# Substitutions in a minibinder against an Erysipelothrix protein

The surface this binder covers spans a helix, a neighbouring strand and several loops, mixing hydrophobic side chains with charged ones. It belongs to an integron-associated effector binding protein domain-containing protein from Erysipelothrix.

Target sequence: MAYKIEKLSLDKMWLATMEITVPDYSRNLYLKAIDSLRNELIRLNVELTEPEYNYTVAYDSEDRIELVDVKLFIAVKEPIEDLGPIKFVQEKPDELIRIVADSFVDVHTGIAEWMHEHDYVADGDMRRVVDAQQEYVFDCPYKRADD

The binder has 94 residues and meets the target mainly through its third and fourth helices.

Starting binder: PVDPNIARQAGHLIKFLGGPSKESGKEAEKEIRKIHKKEKDPKHREVILLMVKVIEAVIKFGKDSLVFKFQNDILIEAGDGILSDETTDYLRRQ

Here is the predicted structure of the unmutated complex.
């Protein structure tokens, strides 16, 4: 009810990335940013994966009280040469959980409880799936605590 | 009426945008961050910092970049009711 967790596996993938800085963590602003990057990739003849996999990662910045640094990620079939602010990176295969929750607090609580219960730890950044139907959808890579 | 600190920082930004270079961008950023340190209004602090992010986007990627266009749009939106109409119109033309 407060949250729902499921496991998923993602194969190795290429992602187009771009960094922006925003005044808050507005989902609408993130969707606009993802749409802008998507349209540019299409203009550059970069094919997106089917189904699409798009997410954002928020980072601490020296201006963290007032602003949020955000990295956009869009999965692509094949990379091209980096072009200005658009970079292409390859992610290794990942084991992740997808959490759907009612609030950001419930996301953090749910991840912490699940990881502790299964003796796992986070293995990368929390990925906000901003174009999902629900408001708070995150993918979190994990690994065994003793690995 | 536009807040004097905002008007002053907009002036630094406009001067930079009219003749962008790494040197002029670093100078404009330095001046704007000085005023940001003294500013107490949270919305004004946010707008002042967004001016810095526009400068950084131009220095890194130029005025034709997707990042500049997006950061400029964010500044315009956040600056509604804070930036002068003259400044807003100037930024929209960039």
């Amino acid at each position: 009810m407060a949250y729902k967790i499921e496991k998923l596996s993602l194969d190795k993938m290429w992602l187009a990335t771009m960094e922006i800085t925003v005044p808050d963590y507005s989902r609408n602003l993130y969707l606009k940013a993802i749409d802008s990057l998507r349209n540019e990739l299409i203009r550059l003849n970069v094919e997106l994966t089917e189904p699409e996999y798009n997410y954002t990662v928020a980072y601490d910045s020296e201006d963290r009280i007032e602003l949020v640094d955000v990295k956009l990620f869009i999965a692509v079939k094949e990379p091209i040469e980096d072009l200005g602010p658009i970079k292409f990176v390859q992610e290794k295969p990942d084991e992740l959980i997808r959490i759907v929750a009612d609030s950001f607090v419930d996301v953090h609580t749910g991840i912490a409880e699940w990881m502790h219960e299964h003796d796992y730890v986070a293995d990368g950044d929390m990925r906000r799936v901003v174009d999902a139907q629900q408001e708070y959808v995150f993918d979190c890579p994990y690994k065994r605590a003793d690995d | 009426p536009v807040d004097p600190n905002i008007a002053r920082q907009a002036g630094h930004l406009i001067k930079f945008l009219g003749g962008p270079s790494k040197e002029s961008g670093k100078e404009a950023e330095k001046e704007i961050r000085k005023i940001h340190k003294k500013e107490k209004d949270p919305k004004h602090r946010e707008v002042i910092l967004l001016m810095v992010k526009v400068i950084e986007a131009v220095i890194k990627f130029g005025k034709d970049s997707l990042v500049f266009k997006f950061q400029n749009d964010i500044l315009i939106e956040a600056g509604d009711g804070i930036l002068s109409d003259e400044t807003t119109d100037y930024l929209r033309r960039q």

All structures and changes in binding described here are predictions, not measurements. Each mutant is built on the best design so far, the baseline, and compared with it. Substitutions carry forward only when a mutant becomes the new baseline.

1. L66I and F70I both sit in helix 4, where L66 touches target M18, L37 and E40, and F70 lies against target I20, L29, K32 and A33. Predicted affinity increases, making this the baseline. I66 meets target M18, S36, E40 and I86, I70 meets target I20 and S36, and binder E77 gains a salt bridge to target K32. The isoleucines may fit better against the target helix, though neither can be credited alone.

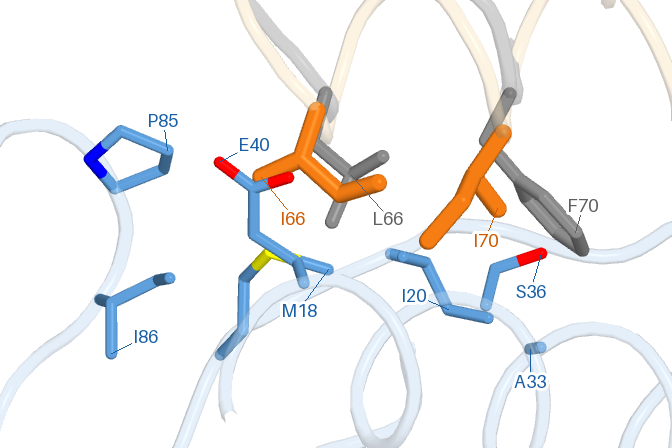
L66I and F70I, with old side chains in gray, new ones in orange, and target residues including M18, I20, S36 and I86 in blue. Dashes in these pictures mark polar contacts in a single prediction; the text goes by what most predictions agree on, which may be fewer bonds.

2. E46K reverses a charge in helix 3, where the glutamate touches target P23 and lies near target D24. The mutant increases predicted affinity and becomes the baseline. K46 hydrogen-bonds to the P23 backbone and also reaches target E66 and L67. Both the added contacts and relief of repulsion from D24 could contribute.

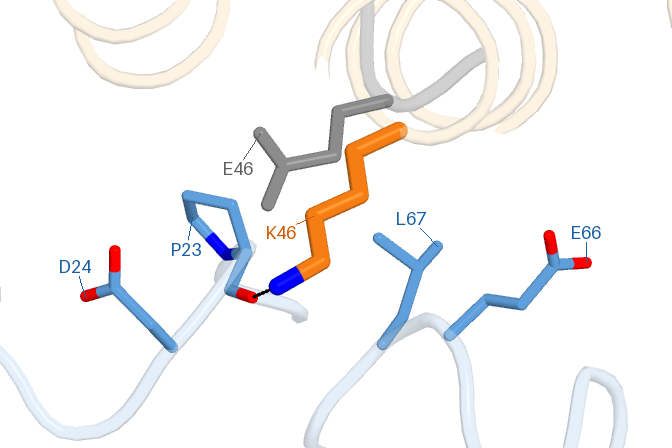
E46K beside target P23, D24, E66 and L67.

3. I66V shortens a side chain touching target S36, E40 and I86, while Q71F replaces a helix 4 glutamine hydrogen-bonded to the backbone of target T21. Predicted affinity decreases sharply. V66 contacts target M18 but loses I86, and F71 rests against target I20 and T21. Phenylalanine cannot reproduce the hydrogen bond, a plausible cost alongside the smaller valine.

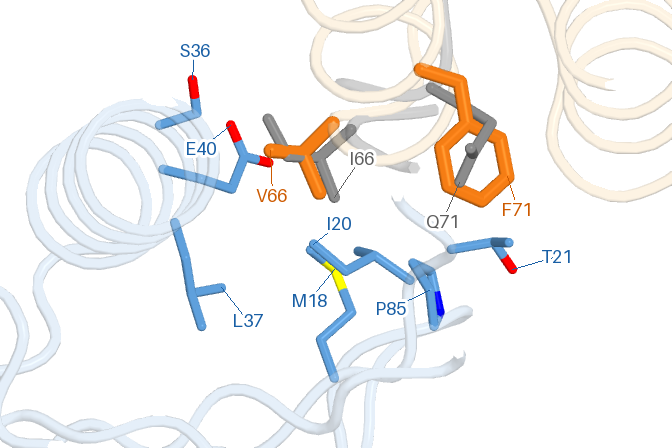
I66V and Q71F with target M18, I20, T21, S36 and E40.

4. K53Y comes with I66H. In helix 3, K53 touches target T21 and L67 and forms a salt bridge with target D63, while I66 contacts target S36, E40 and I86. The pair decreases predicted affinity. Y53 trades the salt bridge for a hydrogen bond, and H66 hydrogen-bonds to S36 but leaves I86. Losing either the charge pair or the hydrophobic contact could be responsible.

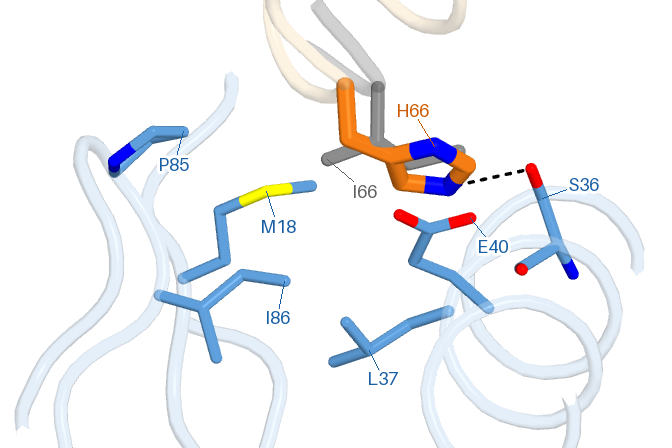
I66H among target M18, S36, L37, E40 and I86.

5. I66Q changes only the isoleucine beside target S36, E40 and I86. Predicted affinity decreases. Q66 touches target M18 and E40 and hydrogen-bonds to both the side chain and backbone of S36, but no longer reaches I86. Those bonds apparently fail to repay the lost hydrophobic contact and the cost of removing an amide from water.

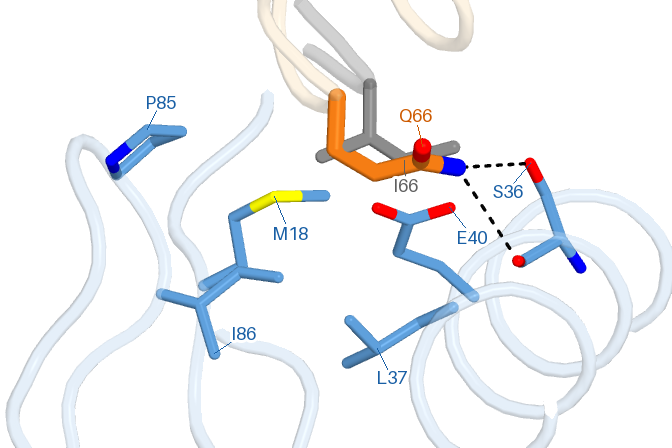
I66Q with target M18, S36, E40 and I86.

6. I66Y puts a ring at that same site, and E77S shortens a helix 4 glutamate that hydrogen-bonds to target N28, touches target L29 and pairs with target K32. A large decrease in predicted affinity follows. Y66 bonds to the target backbone at S36 and L37 but loses I86, and S77 only grazes L29. Binder F61 and I70 also lose contacts, suggesting that the bulky tyrosine may unseat its neighbours.

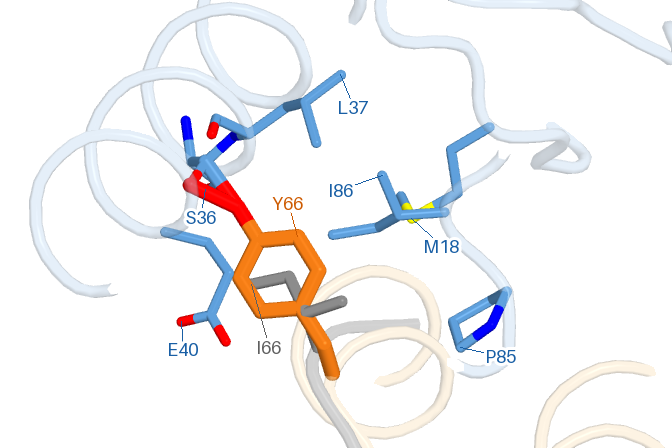
I66Y near target M18, S36, L37 and E40.

7. Q71N and E77L alter the residues that bond to the target's T21 backbone and to its N28 and K32, respectively. Predicted affinity decreases steeply. N71 scarcely reaches T21, and L77 keeps only the contact with target L29. Asparagine is probably too short for the backbone bond, although this mutant cannot separate that loss from those at position 77.

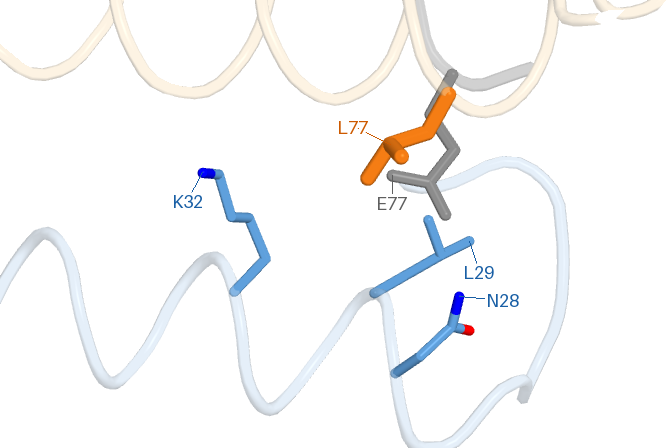
E77L facing target N28, L29 and K32.

8. H36A replaces a helix 2 histidine hydrogen-bonded to target E66, and L50M a helix 3 leucine against target P23 and L67. Predicted affinity is essentially unchanged. A36 makes no lasting contact, while M50 adds target T21 and V22. The loss and gain may cancel, or both may be minor.

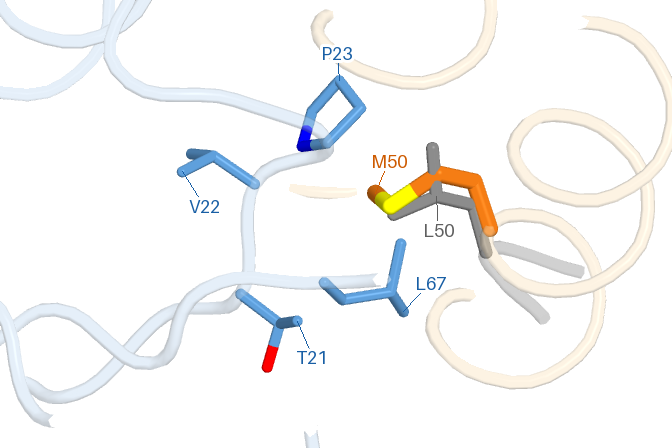
L50M beside target T21, V22, P23 and L67.

9. R33M and V67P change a helix 2 arginine paired with target D63 and a helix 4 valine touching target P85. Together they decrease predicted affinity. The salt bridge disappears, and although P67 touches target M18 and P85, binder F61 and I66 lose target G84 and I86, respectively. Proline's rigid backbone might shift this end of helix 4, but its effect is not isolated.

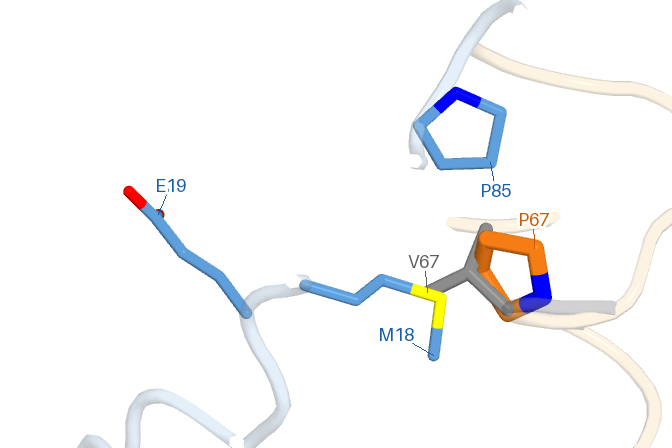
V67P with target M18, E19 and P85.

10. R33K exchanges the arginine paired with target D63 for another positive residue. Predicted affinity holds about level. K33 has no persistent target contact, so the salt bridge appears dispensable. That makes proline the likelier cause in the previous mutant.

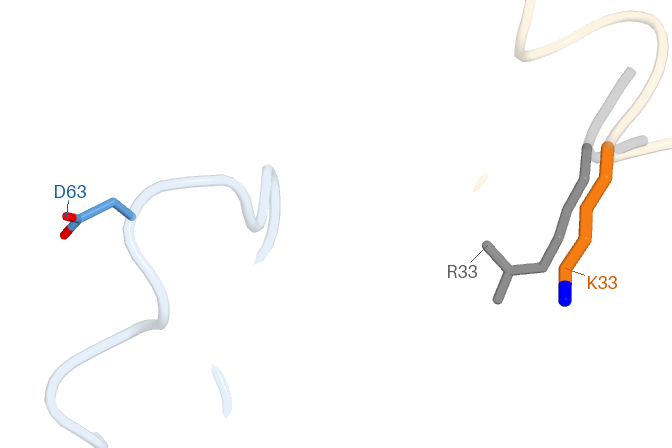
R33K and target D63.

11. Q9A changes a helix 1 residue with no regular target contact, and V67A trims the valine against target P85. Predicted affinity increases, and both substitutions enter the baseline. A9 stays off the interface, A67 still touches P85, and binder I70 loses target I20. These contacts do not explain the gain, though alanine's preference for helices might contribute.

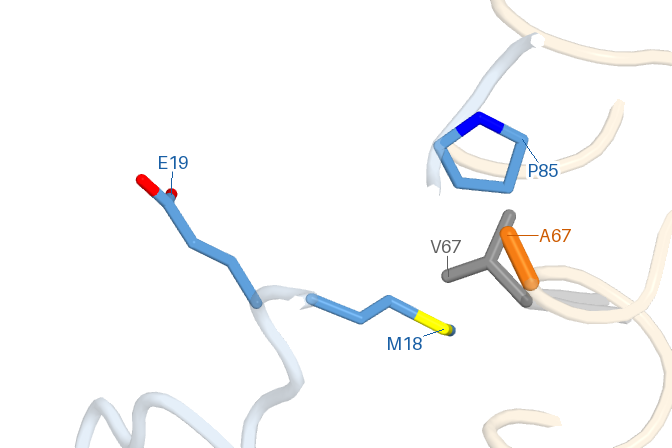
V67A with target M18, E19 and P85.

12. L49M replaces a helix 3 leucine lying against target E66 and L67. There is little change in predicted affinity. M49 retains only L67, which suggests that either hydrophobic side chain covers this loop adequately.

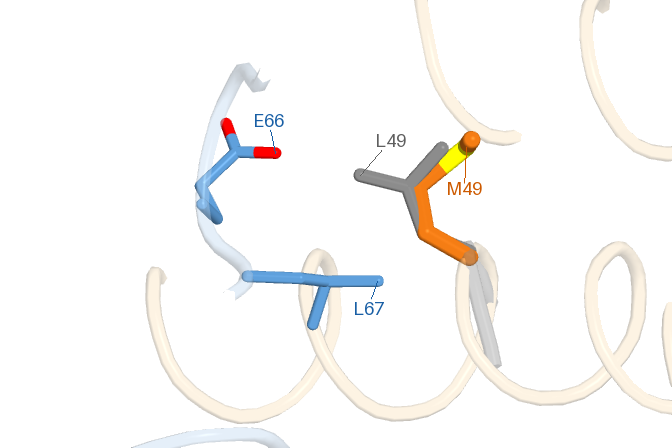
L49M next to target E66 and L67.

13. E29I changes a helix 2 residue without a stable target partner, while E77H replaces the glutamate that engages target N28, L29 and K32. Predicted affinity stays much the same. Binder I29 finds no partner either, and H77 touches only target L29. The glutamate's polar bonds seem to add little, perhaps because water competes for them.

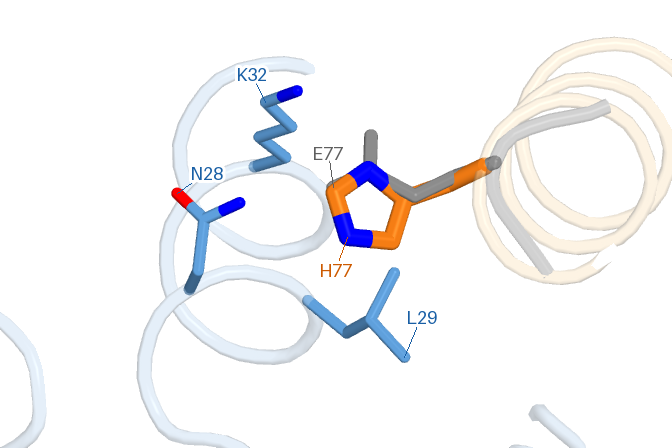
E77H facing target N28, L29 and K32.

14. A57K lengthens a helix 3 residue with no consistent target contact, and E77T replaces the partner of target N28, L29 and K32. Predicted affinity hardly moves. K57 hydrogen-bonds to the backbone of target E19, and T77 keeps only L29. The new bond could offset those lost, or none may matter much.

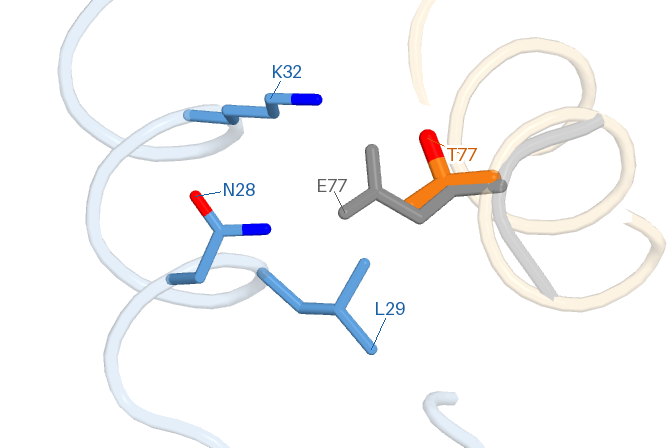
E77T near target N28, L29 and K32.

15. H36P and K46G replace residues hydrogen-bonded to target E66 and the target P23 backbone, respectively. The mutant roughly matches the baseline in predicted affinity. P36 makes no sustained contact, and G46 only brushes target E66 and L67. This suggests that E46K helped mainly by removing a negative charge near target D24.

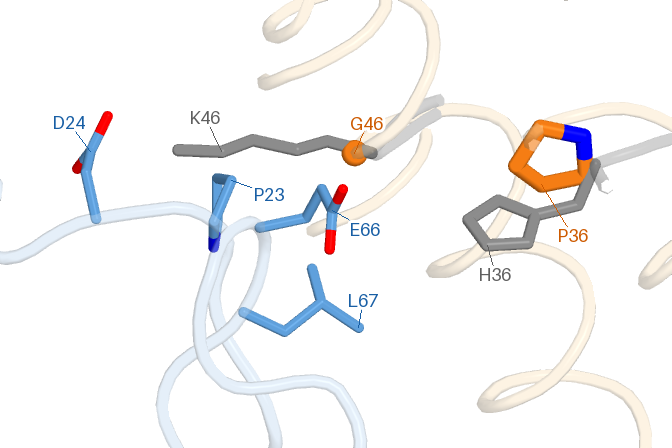
K46G and H36P with target P23, D24, E66 and L67.

16. I66T and K69Y lie in helix 4, where I66 contacts target M18, S36, E40 and I86, and K69 just skims S36. Predicted affinity decreases. T66 keeps M18 and hydrogen-bonds to E40 but loses S36 and I86, while Y69 has no settled contact. The smaller, more polar threonine is the likelier cause, in line with I66Q.

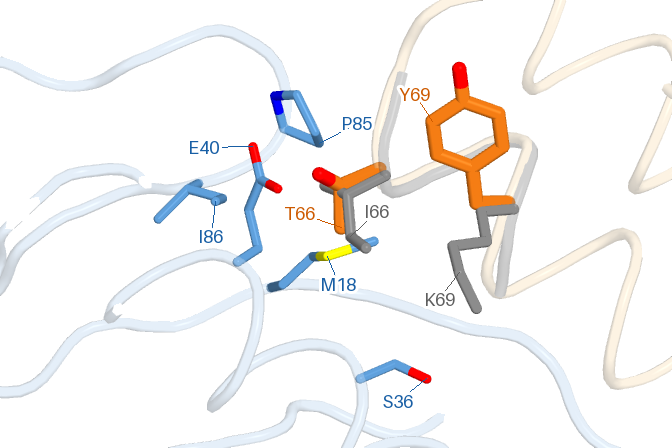
I66T and K69Y with target M18, S36, E40 and I86.

17. E77T alone replaces the glutamate contacting target N28, L29 and K32. Predicted affinity is about the same. T77 retains just L29, so the hydrogen bond and salt bridge appear optional. By inference, the large decreases in mutants 6 and 7 owe more to I66Y and Q71N, although serine and leucine are never tested alone at position 77.

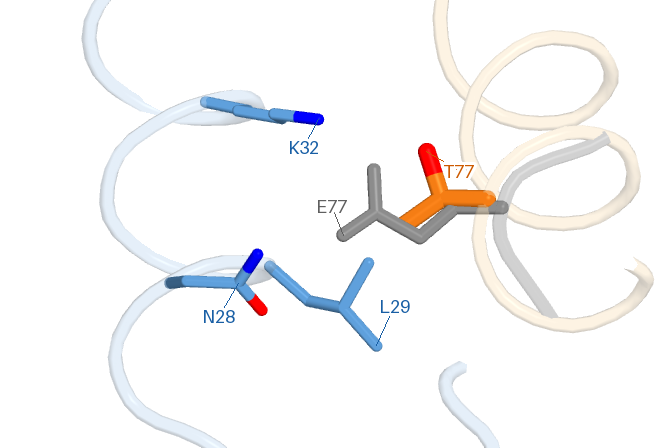
E77T beside target N28, L29 and K32.

The best design is mutant 11, carrying Q9A, E46K, L66I, V67A and F70I. Its predicted affinity is far higher than that of the start, and its interface is modelled with confidence.

Final binder: PVDPNIARAAGHLIKFLGGPSKESGKEAEKEIRKIHKKEKDPKHRKVILLMVKVIEAVIKFGKDSIAFKIQNDILIEAGDGILSDETTDYLRRQ

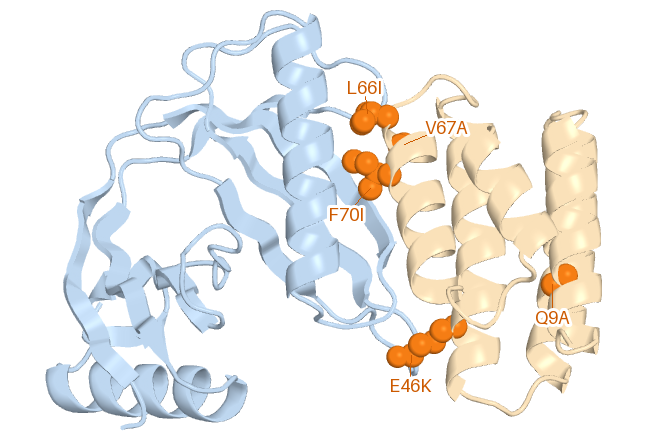
The whole final complex, with the target in pale blue, the binder in pale orange, and side chains that differ from the start as orange spheres.

Against this target, the predictions favor compact hydrophobic side chains on helix 4. Isoleucine suits binder position 66, beside target M18 and I86, together with isoleucine at 70 against the target helix. Every replacement of I66 loses the I86 contact and accompanies lower predicted affinity, even when it adds hydrogen bonds. Alanine suffices at 67 against target P85. Glutamine at 71 appears to supply the length and chemistry needed to bond to the target T21 backbone, though that evidence comes from paired substitutions.

On helix 3, the models accept leucine or methionine at 49 and 50 over target L67, and favor a non-acidic residue at 46 near target D24. The polar bonds from binder positions 33, 36 and 77 seem dispensable. The predictions argue against glutamate at 46, polar or aromatic replacements at 66 and giving up glutamine at 71, and probably against proline at 67.